The starting design is a 118-residue nanobody set against a bacterial four-helix bundle protein. It meets the target's helices with all three CDR loops and part of its framework.

Target sequence: MEERYSLTDQIRRSSRSVAANLAEAYRKRRYPKAFVSKLSDAEGEAAETQVWLQFARSFGYLSQDEEQHLSSLYDQIIGKIVTMINAPEKWSL

Starting nanobody: QVQLVESGGGLVQAGGSLRLSCVVSGSIPRTYFFGWYRQAPGKQRELVAAISNADITAYVDSVKGRFTISKDNAKKTVYLQMNSLKPEDTADYFCNLIQVFGGITQVWGQGTQVTVSS

Folding the sequences together gives this model.
Amino acid sequence: MEERYSLTDQIRRSSRSVAANLAEAYRKRRYPKAFVSKLSDAEGEAAETQVWLQFARSFGYLSQDEEQHLSSLYDQIIGKIVTMINAPEKWSL
Amino acid sequence: QVQLVESGGGLVQAGGSLRLSCVVSGSIPRTYFFGWYRQAPGKQRELVAAISNADITAYVDSVKGRFTISKDNAKKTVYLQMNSLKPEDTADYFCNLIQVFGGITQVWGQGTQVTVSS
């Protein structure tokens, strides 16, 4: 019971950090190093969210289908972040 | 290249204690998780305990209050203190490192056997 709430809190925290880092990256897009740095932080938080989802699955708080679905959403986010990291000039104003 | 080496397993009587150690060689990224998994004969490997780089811990219900995961960053070592051991805890115990730097990569140790006799 307590582990379920702890894992949910971590998923919530790390997923919010993805959004926050993406918003900050967008604001810094005219500064390529800063842009890539914040995108890298967002990528890390997205991957961290996937690990917490795996732990929740391992402890039985998520079904296999739920974990795979949620993890695939973060795969898509990570893919878009990587595209931006590899071509930051396309996002500069 | 990251490698994990477990030690501290052995034979112990029920109610006894053991402390497992896992020494990490190589570079560890800023974001990571250590885990202890166990596998009894004929069963699937199960997550027992995990600890994040921020010292946030998680445990499977069957070991709560008996097992404690901890780490020593200076020694690059993760520990599993196992108290009040039961025969059901008999298994191969594996150290796991999850590295988060863009994507997820995992590294596994070779395992250390724990046998709890009644």

Residues are numbered sequentially along each chain, not by an antibody scheme. All structures and shifts in binding here come from computation, not experiment.

The nanobody's Phe33, Leu47, Ala50 and Ile98 gather around the target's Phe55, on a hydrophobic patch that includes Val51, Trp52 and Phe59. At one edge, the target's Glu3 forms a salt bridge with the nanobody's Lys64 and a hydrogen bond with its Tyr59 backbone.

The first variant changes Gly103 to Arg in CDR3, and it scores above the starting design. Neither residue holds a steady contact with the target, so the contacts do not explain the gain. This becomes the working design.

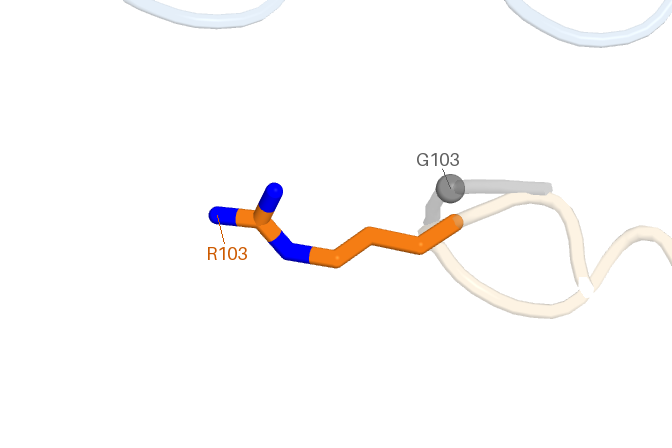
Gly103 to Arg, with the old side chain gray and the new one orange; target residues, blue in these close-ups, are too distant to appear. The close-ups each come from a single predicted structure, whose polar contacts are dashed; only those that persist from model to model count as bonds in the text.

Changing Thr31 to Ile, Ile56 to Gln and Ala58 to Phe gives a variant that scores below the working design. Ile31 reaches the target's Gly44, Gln56 trades packing on Trp52 for a hydrogen bond to Gln10, and Phe58 spreads across Glu3, Leu7, Trp52 and Phe59. However, the target's Glu3 loses its salt bridge and hydrogen bond, which may outweigh the new contacts.

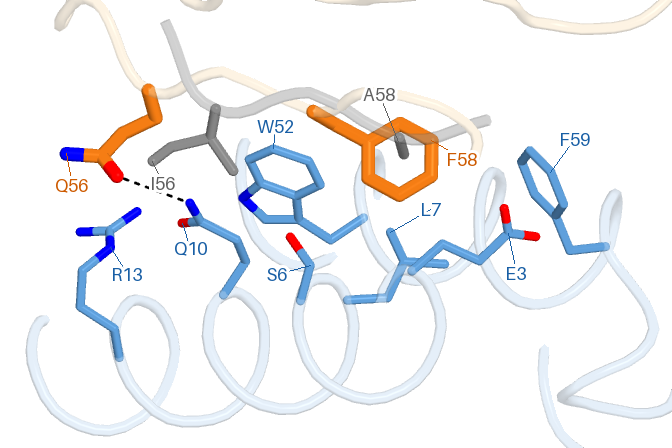
Ala58 to Phe and Ile56 to Gln, with the target's Glu3, Leu7, Gln10, Trp52 and Phe59.

With Ala58 to Ser, Tyr59 to Asp and Gly102 to Asp, the nanobody is far less likely to bind, by the model. Ser58 still touches the target's Phe59, but Asp59 lies near its Glu3 and Asp102 near its Glu43. Repulsion between like charges is a plausible cause.

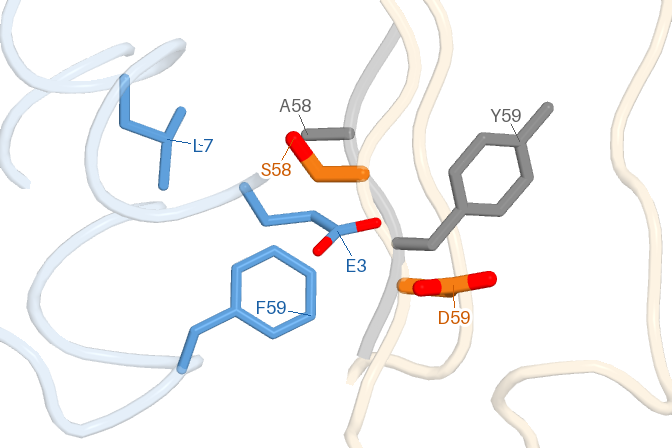
Ala58 to Ser and Tyr59 to Asp, near the target's Glu3, Leu7 and Phe59.

Ile98 to Gly, in CDR3, scores far below the working design, and the model finds no reliable placement for the nanobody. The isoleucine rests against the target's Val51 and Phe55. Glycine has no side chain, so it probably leaves a hollow there and loosens the loop.

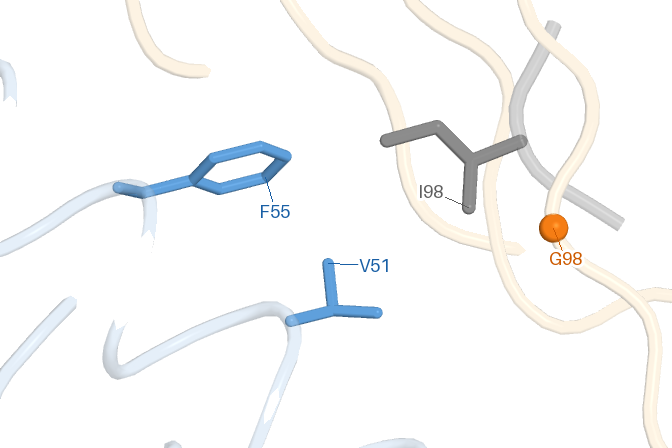
Ile98 to Gly, beside the target's Val51 and Phe55.

In CDR1, Phe33 to Asn makes binding much less likely, by the model, and leaves the pose uncertain. The phenyl ring lies against the target's Glu48, Val51, Trp52 and Phe55. A small polar amide seems a poor substitute on this mostly greasy surface.

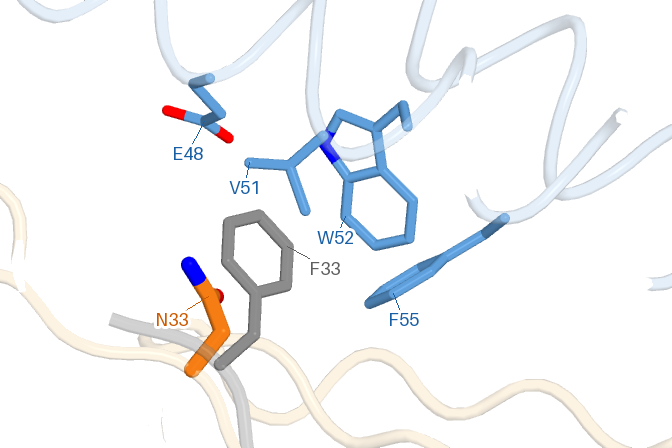
Phe33 to Asn, overlaid on the earlier pose, with the target's Glu48, Val51, Trp52 and Phe55.

A variant combining Arg30 to Leu, Phe33 to Ser and Val100 to Thr scores far below the working design, with no dependable pose. Arg30 has no steady contact to lose, and Val100 only grazes the target. That makes the missing ring the main suspect, though it is not isolated here.

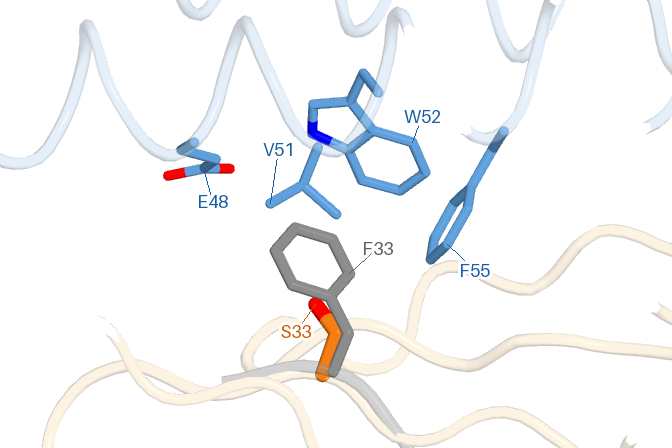
Phe33 to Ser, overlaid on the earlier pose, with the target's Glu48, Val51, Trp52 and Phe55.

Thr31 to Asn, Tyr59 to Leu and Ile104 to Ala together score above the working design. Asn31 gives up a faint touch on the target's Glu48, and Ala104 only brushes Ala47 and Val51, where the isoleucine packed. Leu59 keeps the hydrogen bond to Glu3, which comes from the backbone.

Meanwhile, the nanobody's Arg103 now lies against the target's Ile78 and can form a salt bridge with Asp75. A smaller neighbor may let CDR3 settle differently, but no single change can take the credit. All three carry forward into the new working design.

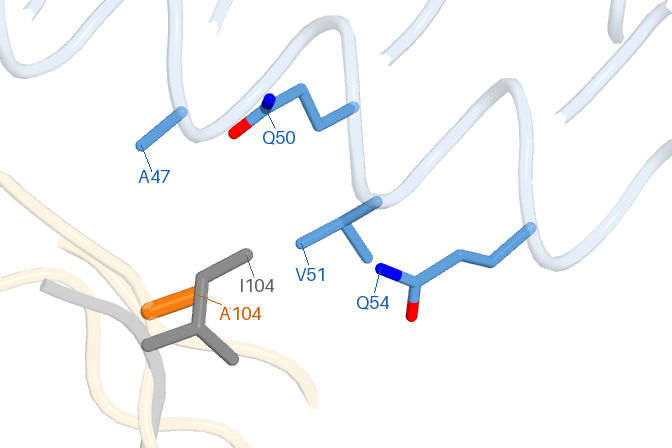
Ile104 to Ala, with the target's Ala47, Gln50, Val51 and Gln54.

On its own, Ala58 to Met scores below this working design. The alanine sits against the target's Glu3 and Phe59, while methionine extends to Leu7, Trp52 and Phe55. The nanobody's Asn31 gains a hydrogen bond to Glu48, but its Asp61 loses one to the target's Tyr61. The extra bulk may nudge the interface out of its fit.

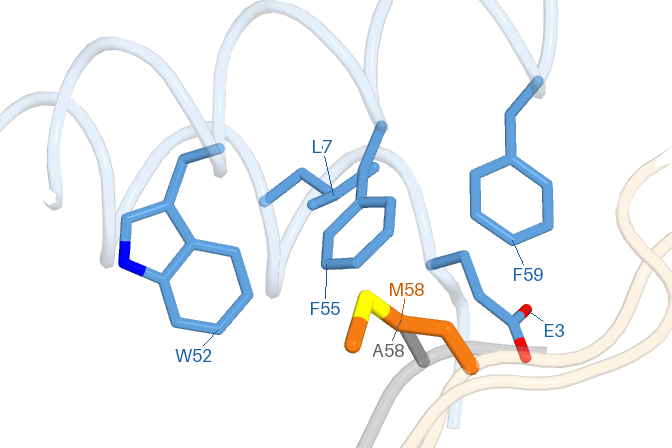
Ala58 to Met, among the target's Glu3, Leu7, Trp52, Phe55 and Phe59.

After Phe33 to Asp, Ala50 to Pro and Leu59 to Ser, the model rates binding far less likely. The nanobody adopts a different pose, with Asp33 still touching the target's Phe55 but close to the like-charged Glu3. Pro50 meets Phe55, Ser58 and Phe59 on the target, and the hydrogen bond from the nanobody's position 59 is gone. Putting a charge in place of the ring plausibly drives the shift.

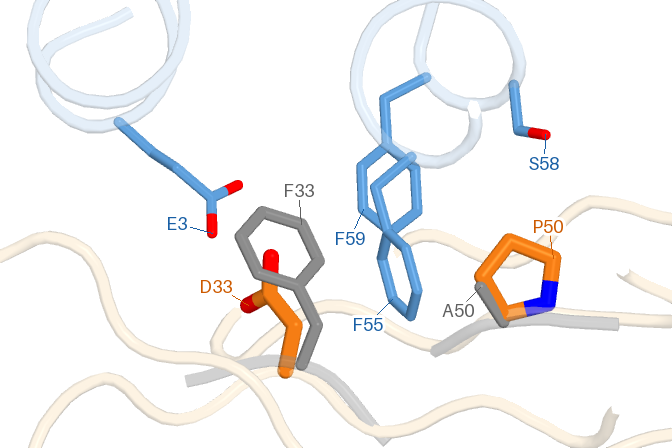
Phe33 to Asp and Ala50 to Pro, with the old binder laid onto the new pose by the target's Glu3, Phe55, Ser58 and Phe59.

Phe33 to Arg, Ile56 to Trp and Ile98 to Tyr score far below the working design, and no convincing complex emerges. All three original residues pack on the target's hydrophobic patch, so a charge and two bulky rings are probably more than it can accommodate.

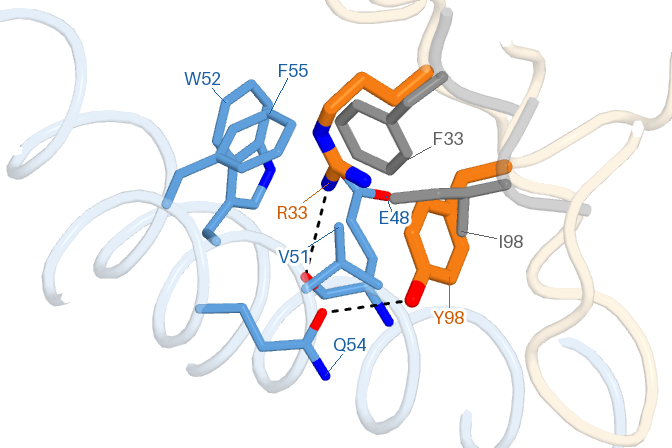
Phe33 to Arg and Ile98 to Tyr, with the target's Glu48, Val51, Trp52 and Phe55.

A variant with Asn31 to Thr, Ala58 to Met and Gly102 to Arg scores about level with the working design, which stays in place. Thr31 touches the target's Glu48, Met58 again reaches Leu7, Trp52 and Phe55, and Arg102 and Arg103 both form salt bridges with Glu43. The nanobody's Ile98 slips off Phe55, and its Asp61 loses its hydrogen bond. The charge pairs may offset the methionine's cost.

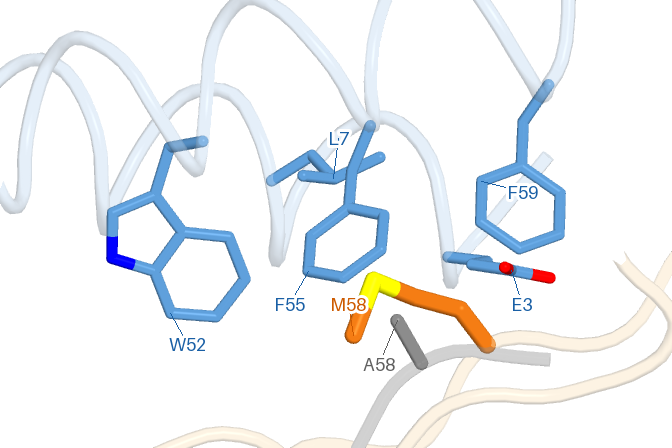
Ala58 to Met in this combination, with the target's Glu3, Leu7, Trp52, Phe55 and Phe59.

Phe101 to Arg leaves the nanobody about as likely to bind, by the model, and is not kept. Neither side chain steadily touches the target, which may be why such different chemistry matters so little.

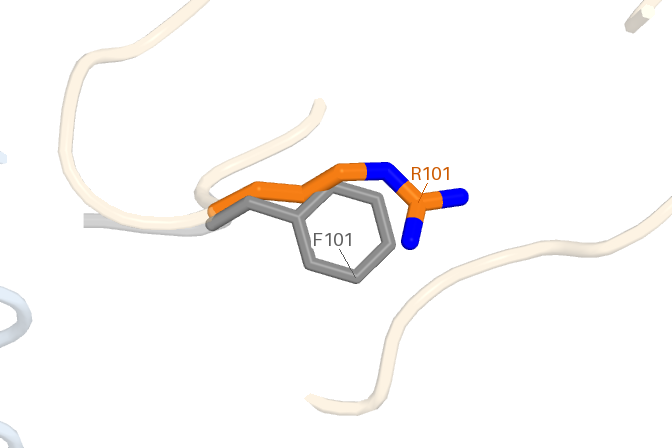
Phe101 to Arg, with no target residue near enough to draw.

The change of Ala58 to Arg scores far below the working design and yields no trustworthy pose. The target's Glu3 offers an opposite charge nearby, but the alanine also nestles against Phe59. A long, charged side chain probably fits that space badly.

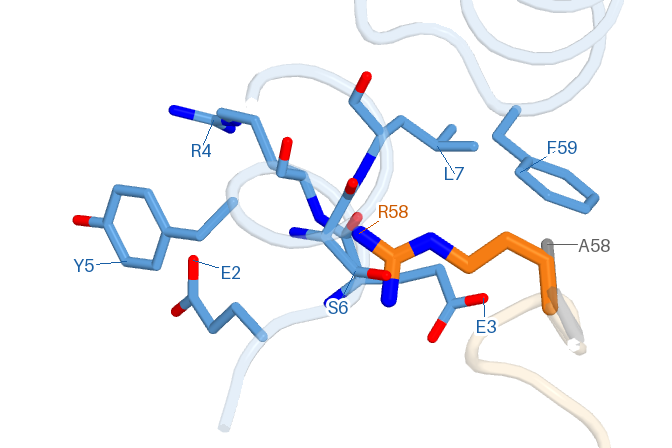
Ala58 to Arg, overlaid on the earlier pose, with the target's Glu3, Leu7 and Phe59.

With Phe33 to Tyr, Leu59 to Arg and Arg103 to Tyr, binding is much less likely, by the model, and the pose is unresolved. Tyr33 keeps a ring but brings a hydroxyl to the hydrophobic patch, while Tyr103 cannot form the salt bridge to the target's Asp75. Either could matter, as could the new charge at position 59.

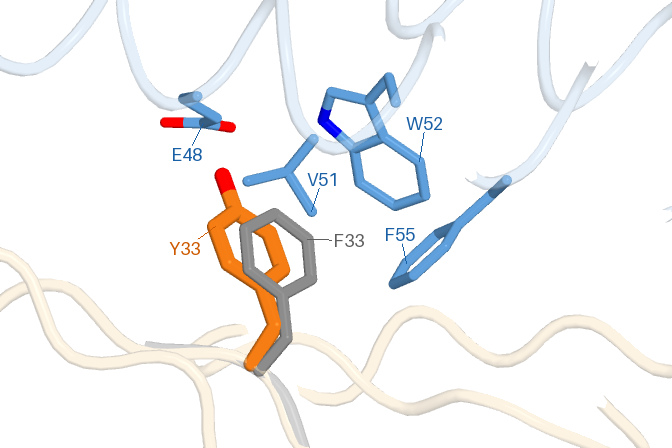
Phe33 to Tyr, overlaid on the earlier pose, with the target's Glu48, Val51, Trp52 and Phe55.

Phe33 to Leu, Thr57 to Ile and Leu59 to Pro put the score far below the working design's, without a settled pose. Leucine is hydrophobic but lacks the broad, flat ring. Proline has no backbone NH to offer the target's Glu3, and Thr57 makes only glancing contact. Positions 33 and 59 are the likelier causes.

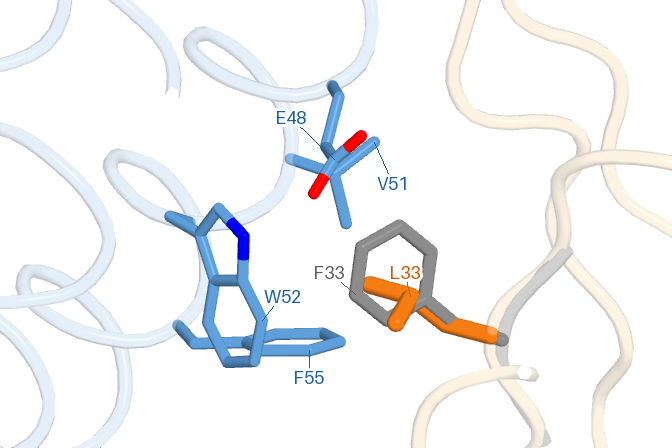
Phe33 to Leu, overlaid on the earlier pose, with the target's Glu48, Val51, Trp52 and Phe55.

For Ile56 to Gln, Ala58 to Asp and Gln106 to Glu, the score is far lower and the model cannot place the nanobody with confidence. Gln106 is only at the fringe of the interface. More likely, Asp58 repels the target's Glu3, and Gln56 gives up hydrophobic packing on Trp52.

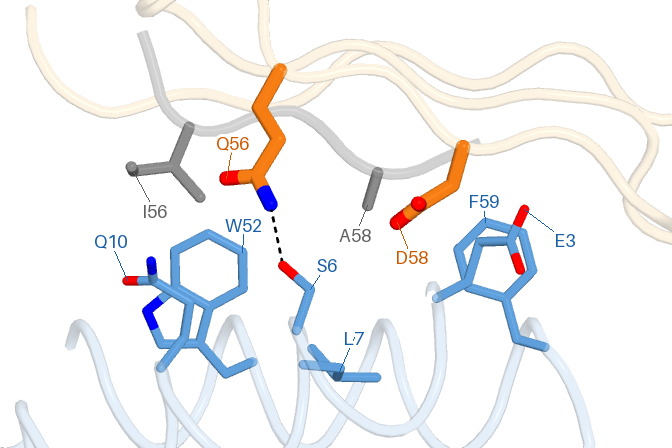
Ala58 to Asp and Ile56 to Gln, near the target's Glu3, Gln10, Trp52 and Phe59.

Arg103 to Leu scores below the working design. The arginine pairs with the target's Asp75 and leans on Ile78, whereas leucine merely skims Glu43. This suggests that a long, positive side chain is useful here.

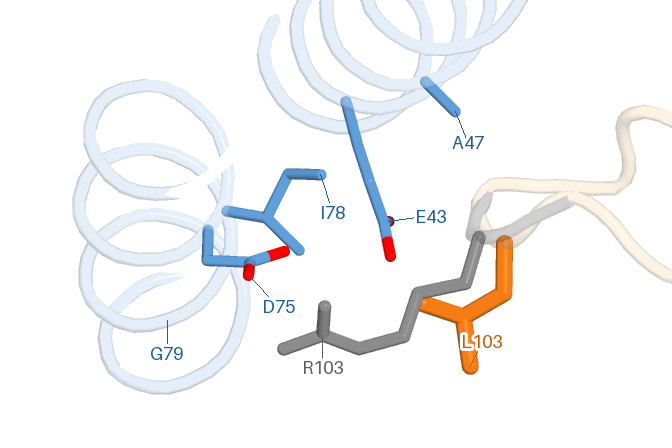
Arg103 to Leu, with the target's Glu43, Ala47, Asp75 and Ile78.

The best design overall carries Thr31 to Asn, Tyr59 to Leu, Gly103 to Arg and Ile104 to Ala. It scores above the start, and its predicted interface is confident.

Final nanobody: QVQLVESGGGLVQAGGSLRLSCVVSGSIPRNYFFGWYRQAPGKQRELVAAISNADITALVDSVKGRFTISKDNAKKTVYLQMNSLKPEDTADYFCNLIQVFGRATQVWGQGTQVTVSS

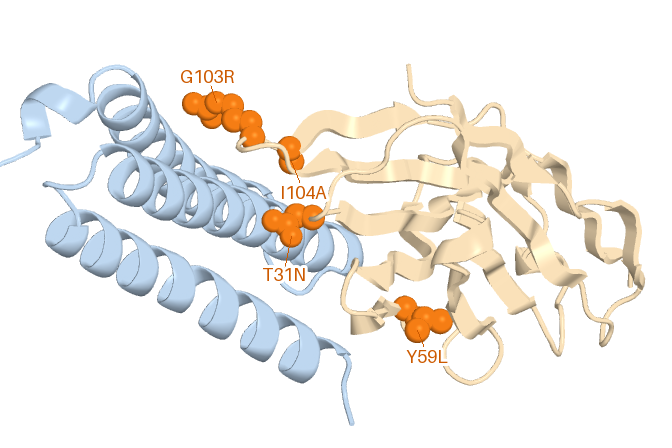
The final complex, with the target pale blue, the nanobody pale orange and the changed side chains as orange spheres.

Against this target, the predictions favor hydrophobic cover for Val51, Trp52, Phe55 and Phe59. The nanobody supplies it with a phenyl ring at 33 and an aliphatic side chain at 98, supported by Leu47, Ala50, Ile56 and Val60. Every variant that replaces Phe33 or Ile98 scores far lower, though most carry other changes too. Position 58 does best as a small alanine, and added bulk there brings more contacts without a predicted gain.

Around that patch, the predictions favor partners for the target's acidic residues: Lys64 and an intact backbone at 59 for Glu3, and Arg103 for Asp75. They argue against acidic side chains near the target's Glu3 or Glu43, and against holes or charges in the hydrophobic center.